# Side-chain swaps in a minibinder against a Mycobacteriales anti-sigma factor antagonist

A phenylalanine in a loop was the landmark of this site on the Mycobacteriales anti-sigma factor antagonist, which also took in helical surfaces bearing nonpolar and charged side chains. The binder was a helical, 64-residue miniprotein. Nothing was measured in a lab: all structures and effects were computed.

Target sequence: MSVAENSTDSFRVDTELQNGAAILTVVGELDLATAPILQDAVDAVRGEATEALVVDLTGVEFLASAGMTVLVQSHQSVPDGVVFSVVATGAATARPLQLVGLDETFPIHASRQDALAATGDARRSDFA

Starting binder: SPEVKRQATSLLDQLAAAREAGDKKEKIRVKLAILQLMATSGPDPREGNAEFFAIIEELLAEHQ

Co-folded model of the target and the binder:
């Protein structure tokens, strides 16, 4: 049965909306079994993310290739004018992303606050 | 794994070429291919990741 849930017993995605930013906080292990849960969460909020879609991985204990693939696909899926970014700091998340070169594909910030501040700057830059 | 190392070397060369060309579509295609290779590097994703990143770090060190 396919249930539109953003969690399992040990994995969840929490969604927040803030001034046109959709913030997805991911907790647990992001791998082949759980990557579809993140994908569903992205699909559910993408229409509401008018300024930014932020994926916060600071609660992620393990990041497999399937999870990184969802991040790339999510980046490709946001409309022009929406800033896609990731929050990641530790060896389980930031380092794998850097080794694959995804730090040049989308911004990776050390904190949610940095990601939201960068979104505000991008919005101001869009006005001539 | 010598086969994974050969494939990773090829993909890293392709990524370097795409970076030099400024070809954004090719960069993403190659990164997705690297992620796919990483997914096939063993039956256990945790061991496969560690082995794969050890190979990537070795290849990057060889260019210094």
């Amino acid at each position: 049965m396919s249930v539109a849930e953003n969690s399992t017993d040990s994995f969840r995605v929490d969604t927040e909306l803030q001034n046109g930013a959709a913030i997805l906080t991911v907790v647990g292990e992001l791998d082949l079994a759980t990557a579809p849960i993140l994908q569903d969460a992205v699909d559910a909020v993408r229409g509401e993310a008018t300024e930014a879609l932020v994926v916060d991985l600071t609660g992620v204990e393990f990041l497999a290739s399937a999870g990184m693939t969802v991040l790339v696909q999510s980046h490709q899926s946001v409309p022009d004018g929406v800033v896609f970014s990731v929050v990641a700091t530790g060896a389980a998340t930031a380092r794998p992303l850097q080794l694959v070169g995804l730090d040049e594909t989308f911004p990776i910030h050390a904190s949610r606050q940095d990601a939201l501040a960068a979104t505000g700057d991008a919005r101001r830059s869009d006005f001539a | 794994s010598p086969e994974v190392k050969r494939q990773a070397t090829s993909l890293l060369d392709q990524l370097a070429a795409a970076r030099e060309a400024g070809d954004k579509k090719e960069k993403i295609r190659v990164k997705l291919a690297i992620l796919q290779l990483m997914a096939t590097s063993g039956p256990d994703p945790r061991e496969g990741n560690a082995e794969f990143f050890a190979i990537i770090e070795e290849l990057l060190a060889e260019h210094q």

Each variant was built on and compared with the template, meaning the best design up to that point. All swaps were in the binder.

## L32V and P45F

By the model's reckoning, the L32V/P45F variant was a far weaker binder than the template. L32 in helix 2 had rested against target V72, and P45 in helix 3 against target F62. The variant could not be placed reliably, so its contacts were unknown. A shorter side chain at 32 or a bulky ring at 45 could each have disturbed the fit.

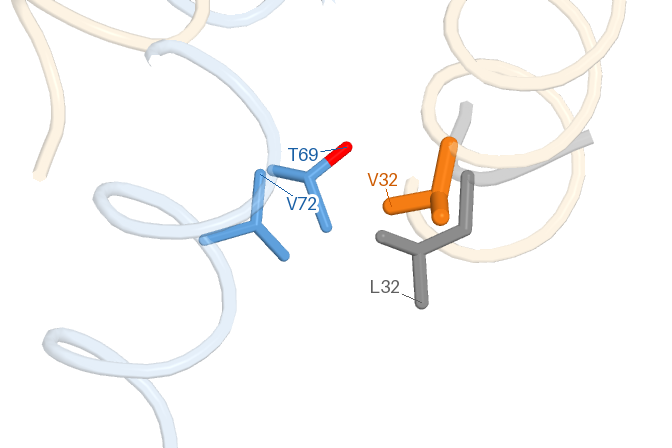
L32V near target T69 and V72, with the variant laid onto the template's pose, the old side chain gray, the new one orange and target residues blue. Each close-up shows one of several predicted models, with close polar atoms joined by dashes; a bond that most other predictions lack is treated as absent in the text.

## N49I

Model output for N49I showed impaired binding. In helix 3, N49 had touched target F62 and hydrogen-bonded to the backbone of L63. Isoleucine lay against target F62 and A64, but its side chain cannot form that bond, and the extra nonpolar contact apparently did not compensate.

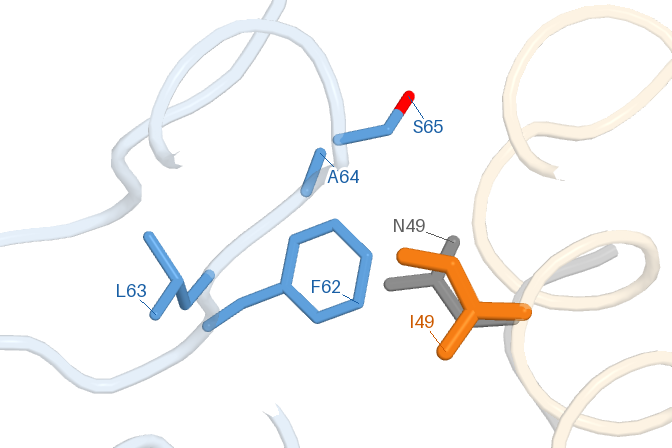
N49I beside target F62, L63, A64 and S65.

## I34E

Our model suggested that I34E severely hindered recognition of the target. I34 in helix 2 had leaned on target V100, and the variant had no dependable docked position. Burying a charge beside valine probably cost hydration without offering a polar partner.

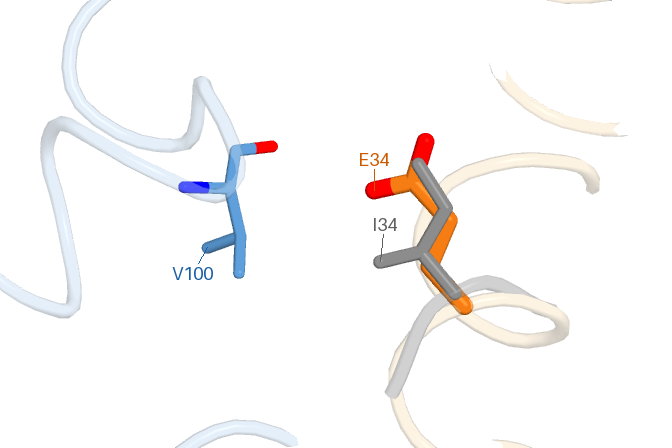
I34E beside target V100.

## K31Q and A39Q

The K31Q/A39Q variant was reckoned by the model to bind about as well as the template, which was retained. In helix 2, Q31 kept lysine's hydrogen bonds to target T105 and the G101 backbone but lost its salt bridge to E104, against which binder R19 now nestled. A39 had only grazed target S65, whereas Q39 formed a backbone hydrogen bond with it, as did binder L35.

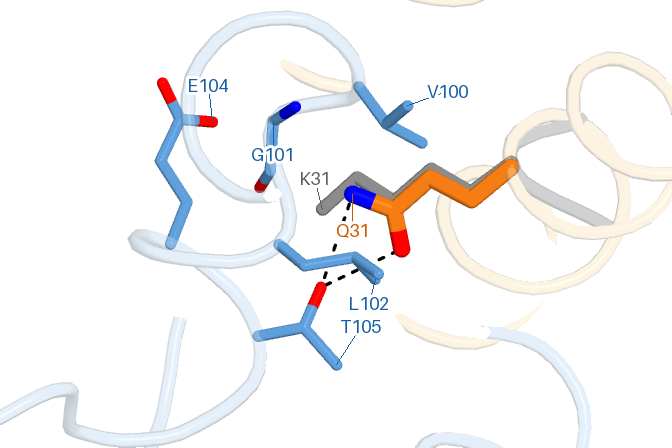
K31Q among target V100, G101, L102, E104 and T105.

## R46M

For R46M, the model reported impaired binding. R46 in helix 3 had formed a salt bridge with target E29 and lain against F62. Methionine held no lasting contact, and binder N49 also lost its grip on target F62 and L63. The arginine may therefore have anchored this stretch of helix to the target's loops.

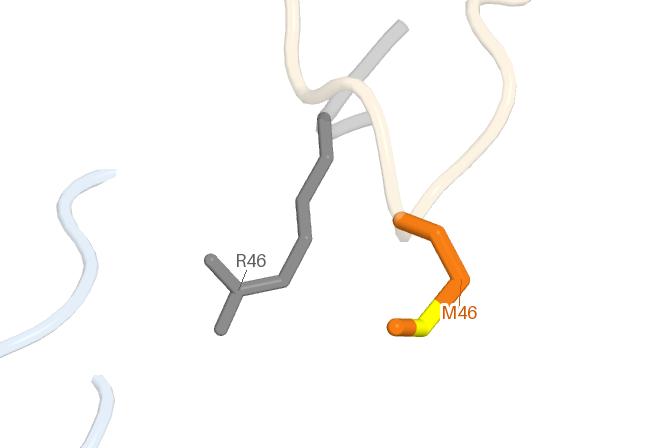
R46M, with the old binder laid onto the new pose and no target residue close enough to draw.

## K31Q

Our model suggested that K31Q alone had little effect on recognition, and the template stood. Glutamine again preserved the hydrogen bonds to target G101 and T105 and the contact with L102. The lost salt bridge seemed dispensable, perhaps because binder R19 also engaged target E104.

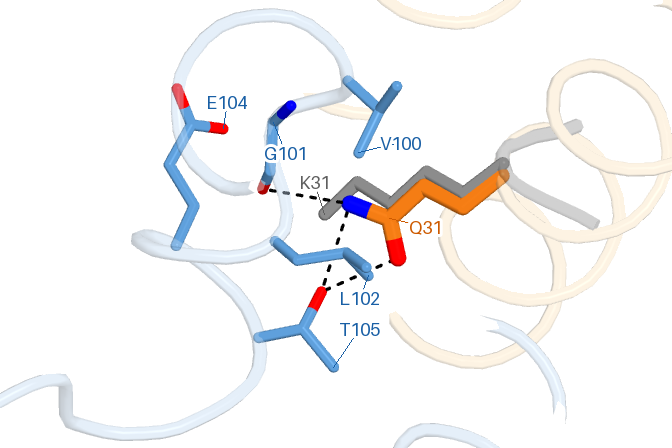
K31Q as a single swap, with target V100, G101, L102, E104 and T105.

## L59Y

By the model's reckoning, the L59Y variant was a stronger binder, and it became the template. Neither side chain at this helix 3 position made sustained contact with the target. Elsewhere, binder L35 and A39 gained backbone hydrogen bonds to target S65, while binder M38 parted from target M68. Tyrosine may have shifted how the helices sat, but the contacts offered no direct explanation.

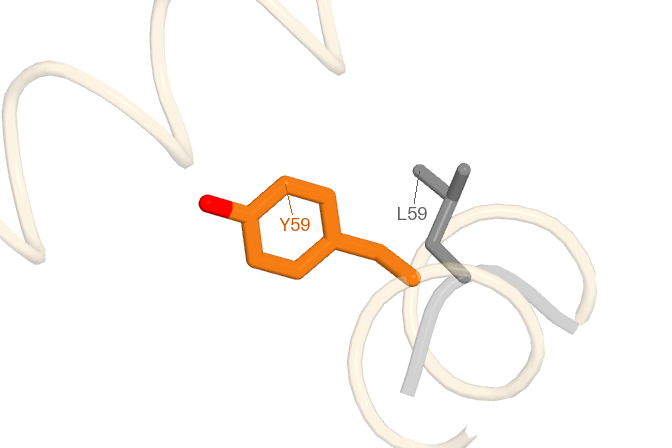
L59Y, with no target residue near enough to show.

## I56Y

Model output for I56Y indicated impaired binding. Both isoleucine and tyrosine met target L99 from helix 3, so the contacts did not explain the decline. The larger ring may have fitted the available space poorly.

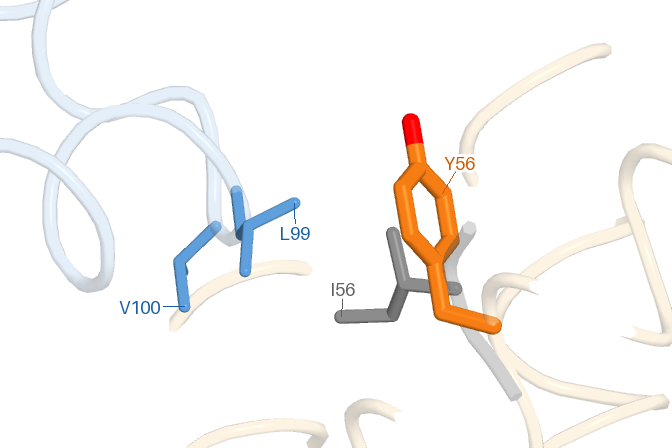
I56Y next to target L99 and V100.

## F52V and F53L

Our model suggested that F52V with F53L enhanced recognition, and both swaps entered the template. Position 52 in helix 3 had no persistent target partner before or after, while L53 took over phenylalanine's contacts with target P96 and L99. Binder M38 and E57 settled against target M68 and L99, respectively, and binder P45 left target F62. Smaller side chains may have seated the helix better, though neither swap was tested alone.

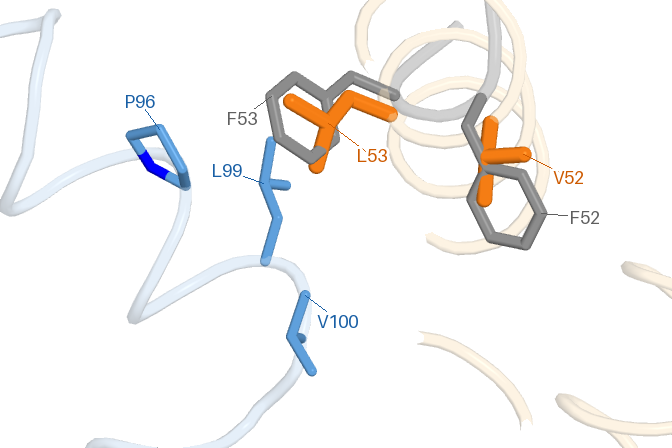
F53L and F52V, with target P96, L99 and V100.

## Q36R

The Q36R variant was predicted to be about as good a binder as the template and was not kept. Neither glutamine nor arginine engaged the target consistently from this helix 2 position, so the added charge presumably had little to act on.

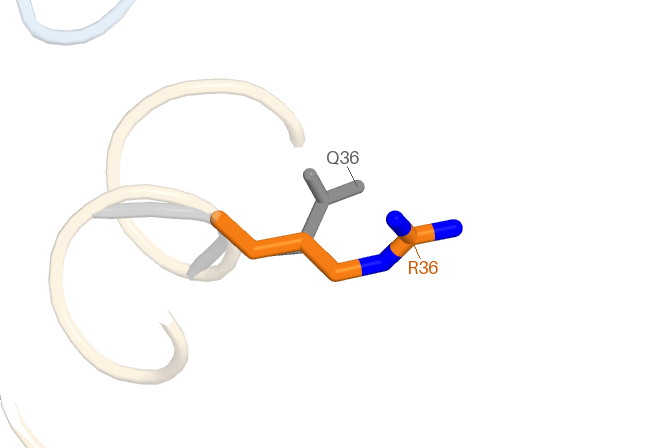
Q36R, with no target residue within drawing range.

## I56F

For I56F, the model reported greatly impaired binding. Phenylalanine still touched target L99, and binder I34 gained a contact with target V100, so the contacts left the drop unexplained. Together with I56Y, the result suggested that aromatic rings were a poor shape for this position.

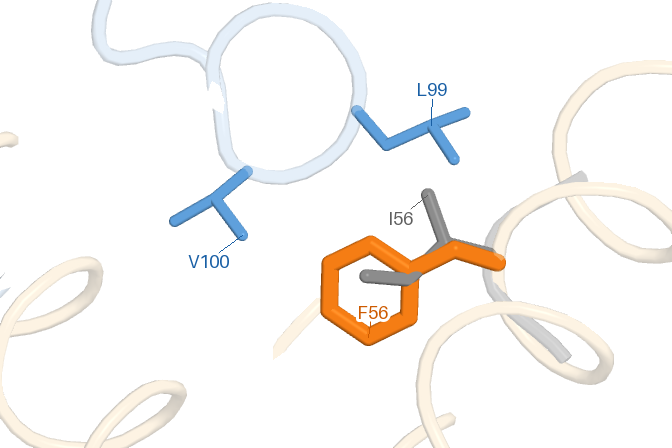
I56F next to target L99 and V100.

## K24N and E57Y

Our model suggested that K24N with E57Y left recognition essentially unchanged, and neither was adopted. In helix 2, N24 gave up lysine's contact with target A128. In helix 3, E57 had formed a salt bridge with target R95 and rested on L99, whereas tyrosine merely brushed both. That charge pair appeared inessential, although the swaps could have offset each other.

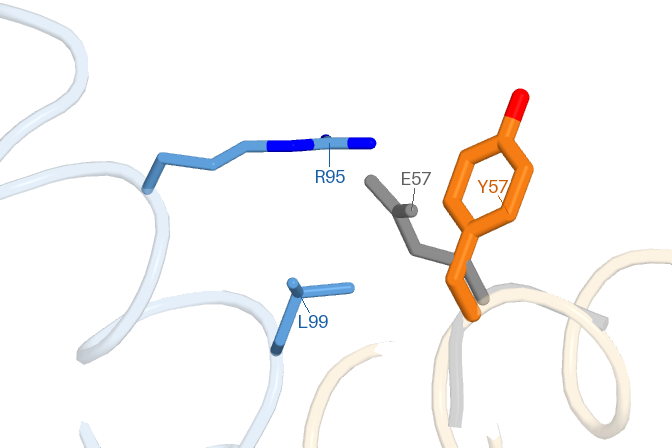
E57Y near target R95 and L99.

## N49Y and E57I

By the model's reckoning, the N49Y/E57I variant roughly matched the template, which stayed in place. Y49 kept the hydrogen bond to the target's L63 backbone and spread across F62, A64, S65 and M68. I57 retained target L99 but lost the salt bridge to R95. Binder M38 lost target M68, and binder A39 lost its bond to target S65, so gains and losses may have cancelled.

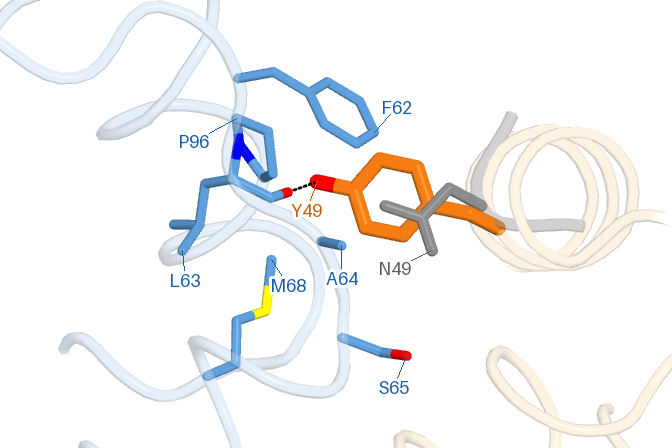
N49Y among target F62, L63, A64, S65, M68 and P96.

## K27M and N49Q

Model output for K27M with N49Q showed improved binding, and the pair was carried forward. In helix 2, K27 had contacted target A128, while methionine only skimmed target E104. Q49, one methylene longer than asparagine, kept the bond to the target's L63 backbone, added one to the S65 backbone and lay against A64. Binder I28 also gained target T105, although binder M38 again lost target M68 and binder A39 its bond to target S65. Glutamine's reach was a plausible cause, but its effect was not separated from that of K27M.

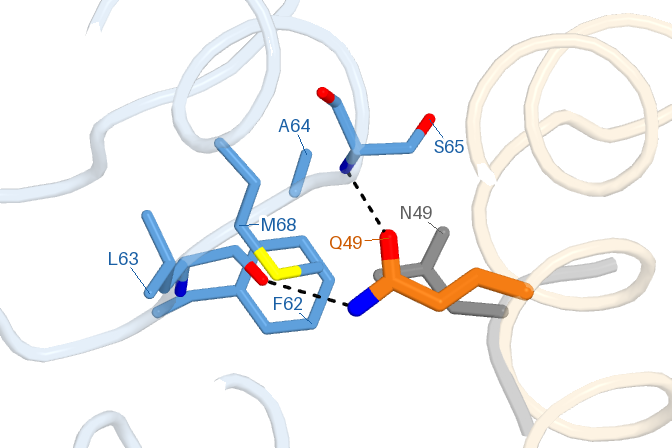
N49Q beside target F62, L63, A64, S65 and M68.

## L35F and A39H

Our model suggested that L35F with A39H strongly hindered recognition. In helix 2, L35 had sat among target S65, M68, T69 and V100. Phenylalanine kept these, reached target L102 and made a backbone hydrogen bond to S65. Where alanine had scarcely met target S65, H39 hydrogen-bonded to it and pressed against it and A66. Binder K31, however, lost target L102. Despite the added contacts, one or both rings may have crowded the interface.

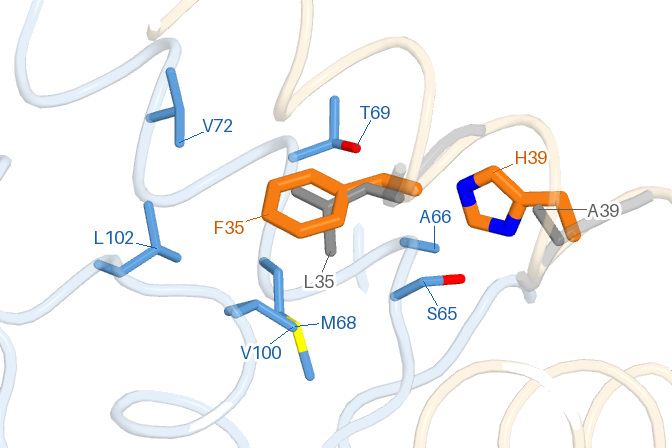
L35F and A39H, with target S65, A66, M68, T69, V72, V100 and L102.

## Q49V and L53F

By the model's reckoning, the Q49V/L53F variant was a weaker binder than the template. Valine lost glutamine's hydrogen bonds to the target's L63 and S65 backbone, making only glancing contact with A64 and S65. F53 met target P96 and L99 as leucine had, and binder A39 regained its bond to target S65. The lost bonds echoed N49I, but the restored ring could also have contributed.

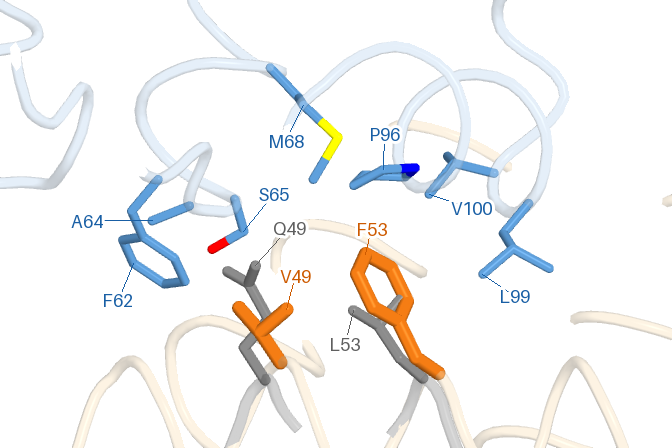
L53F and Q49V, with target F62, A64, S65, M68, P96, L99 and V100.

## The design with K27M, N49Q, F52V, F53L and L59Y

The best design was the template reached with K27M and N49Q, which already carried L59Y, F52V and F53L. It was predicted to bind far better than the start, with a confidently modelled interface.

Final binder: SPEVKRQATSLLDQLAAAREAGDKKEMIRVKLAILQLMATSGPDPREGQAEVLAIIEEYLAEHQ

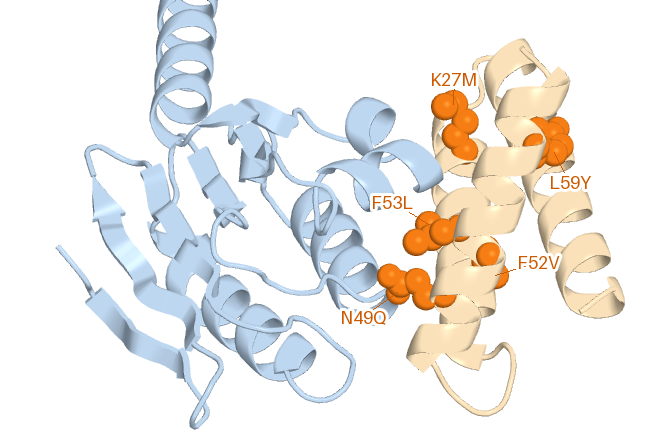
The whole final complex, with the target pale blue, the binder pale orange and side chains that differ from the start as orange spheres.

## What the predictions favored

Against the target's helices, the predictions favored aliphatic side chains: binder L35 among target S65, M68, T69 and V100, binder L32 on target V72, binder L53 on target P96 and L99, and binder I56 on L99 as well. Near the target's F62 loop, they favored arginine at binder position 46, paired with target E29, and a side chain at 49, such as glutamine, that could hydrogen-bond to the loop's backbone.

Binder position 31 accepted lysine or glutamine, both bonding to target G101 and T105, and the salt bridges from binder K31 and E57 appeared replaceable. Tyrosine was preferred to leucine at 59 despite lacking a direct target partner.

In the binder, the predictions argued against glutamate at 34, methionine at 46, a purely aliphatic residue at 49 and aromatic rings at 56. They also strongly disfavored L32V with P45F and L35F with A39H, though these were judged only as pairs.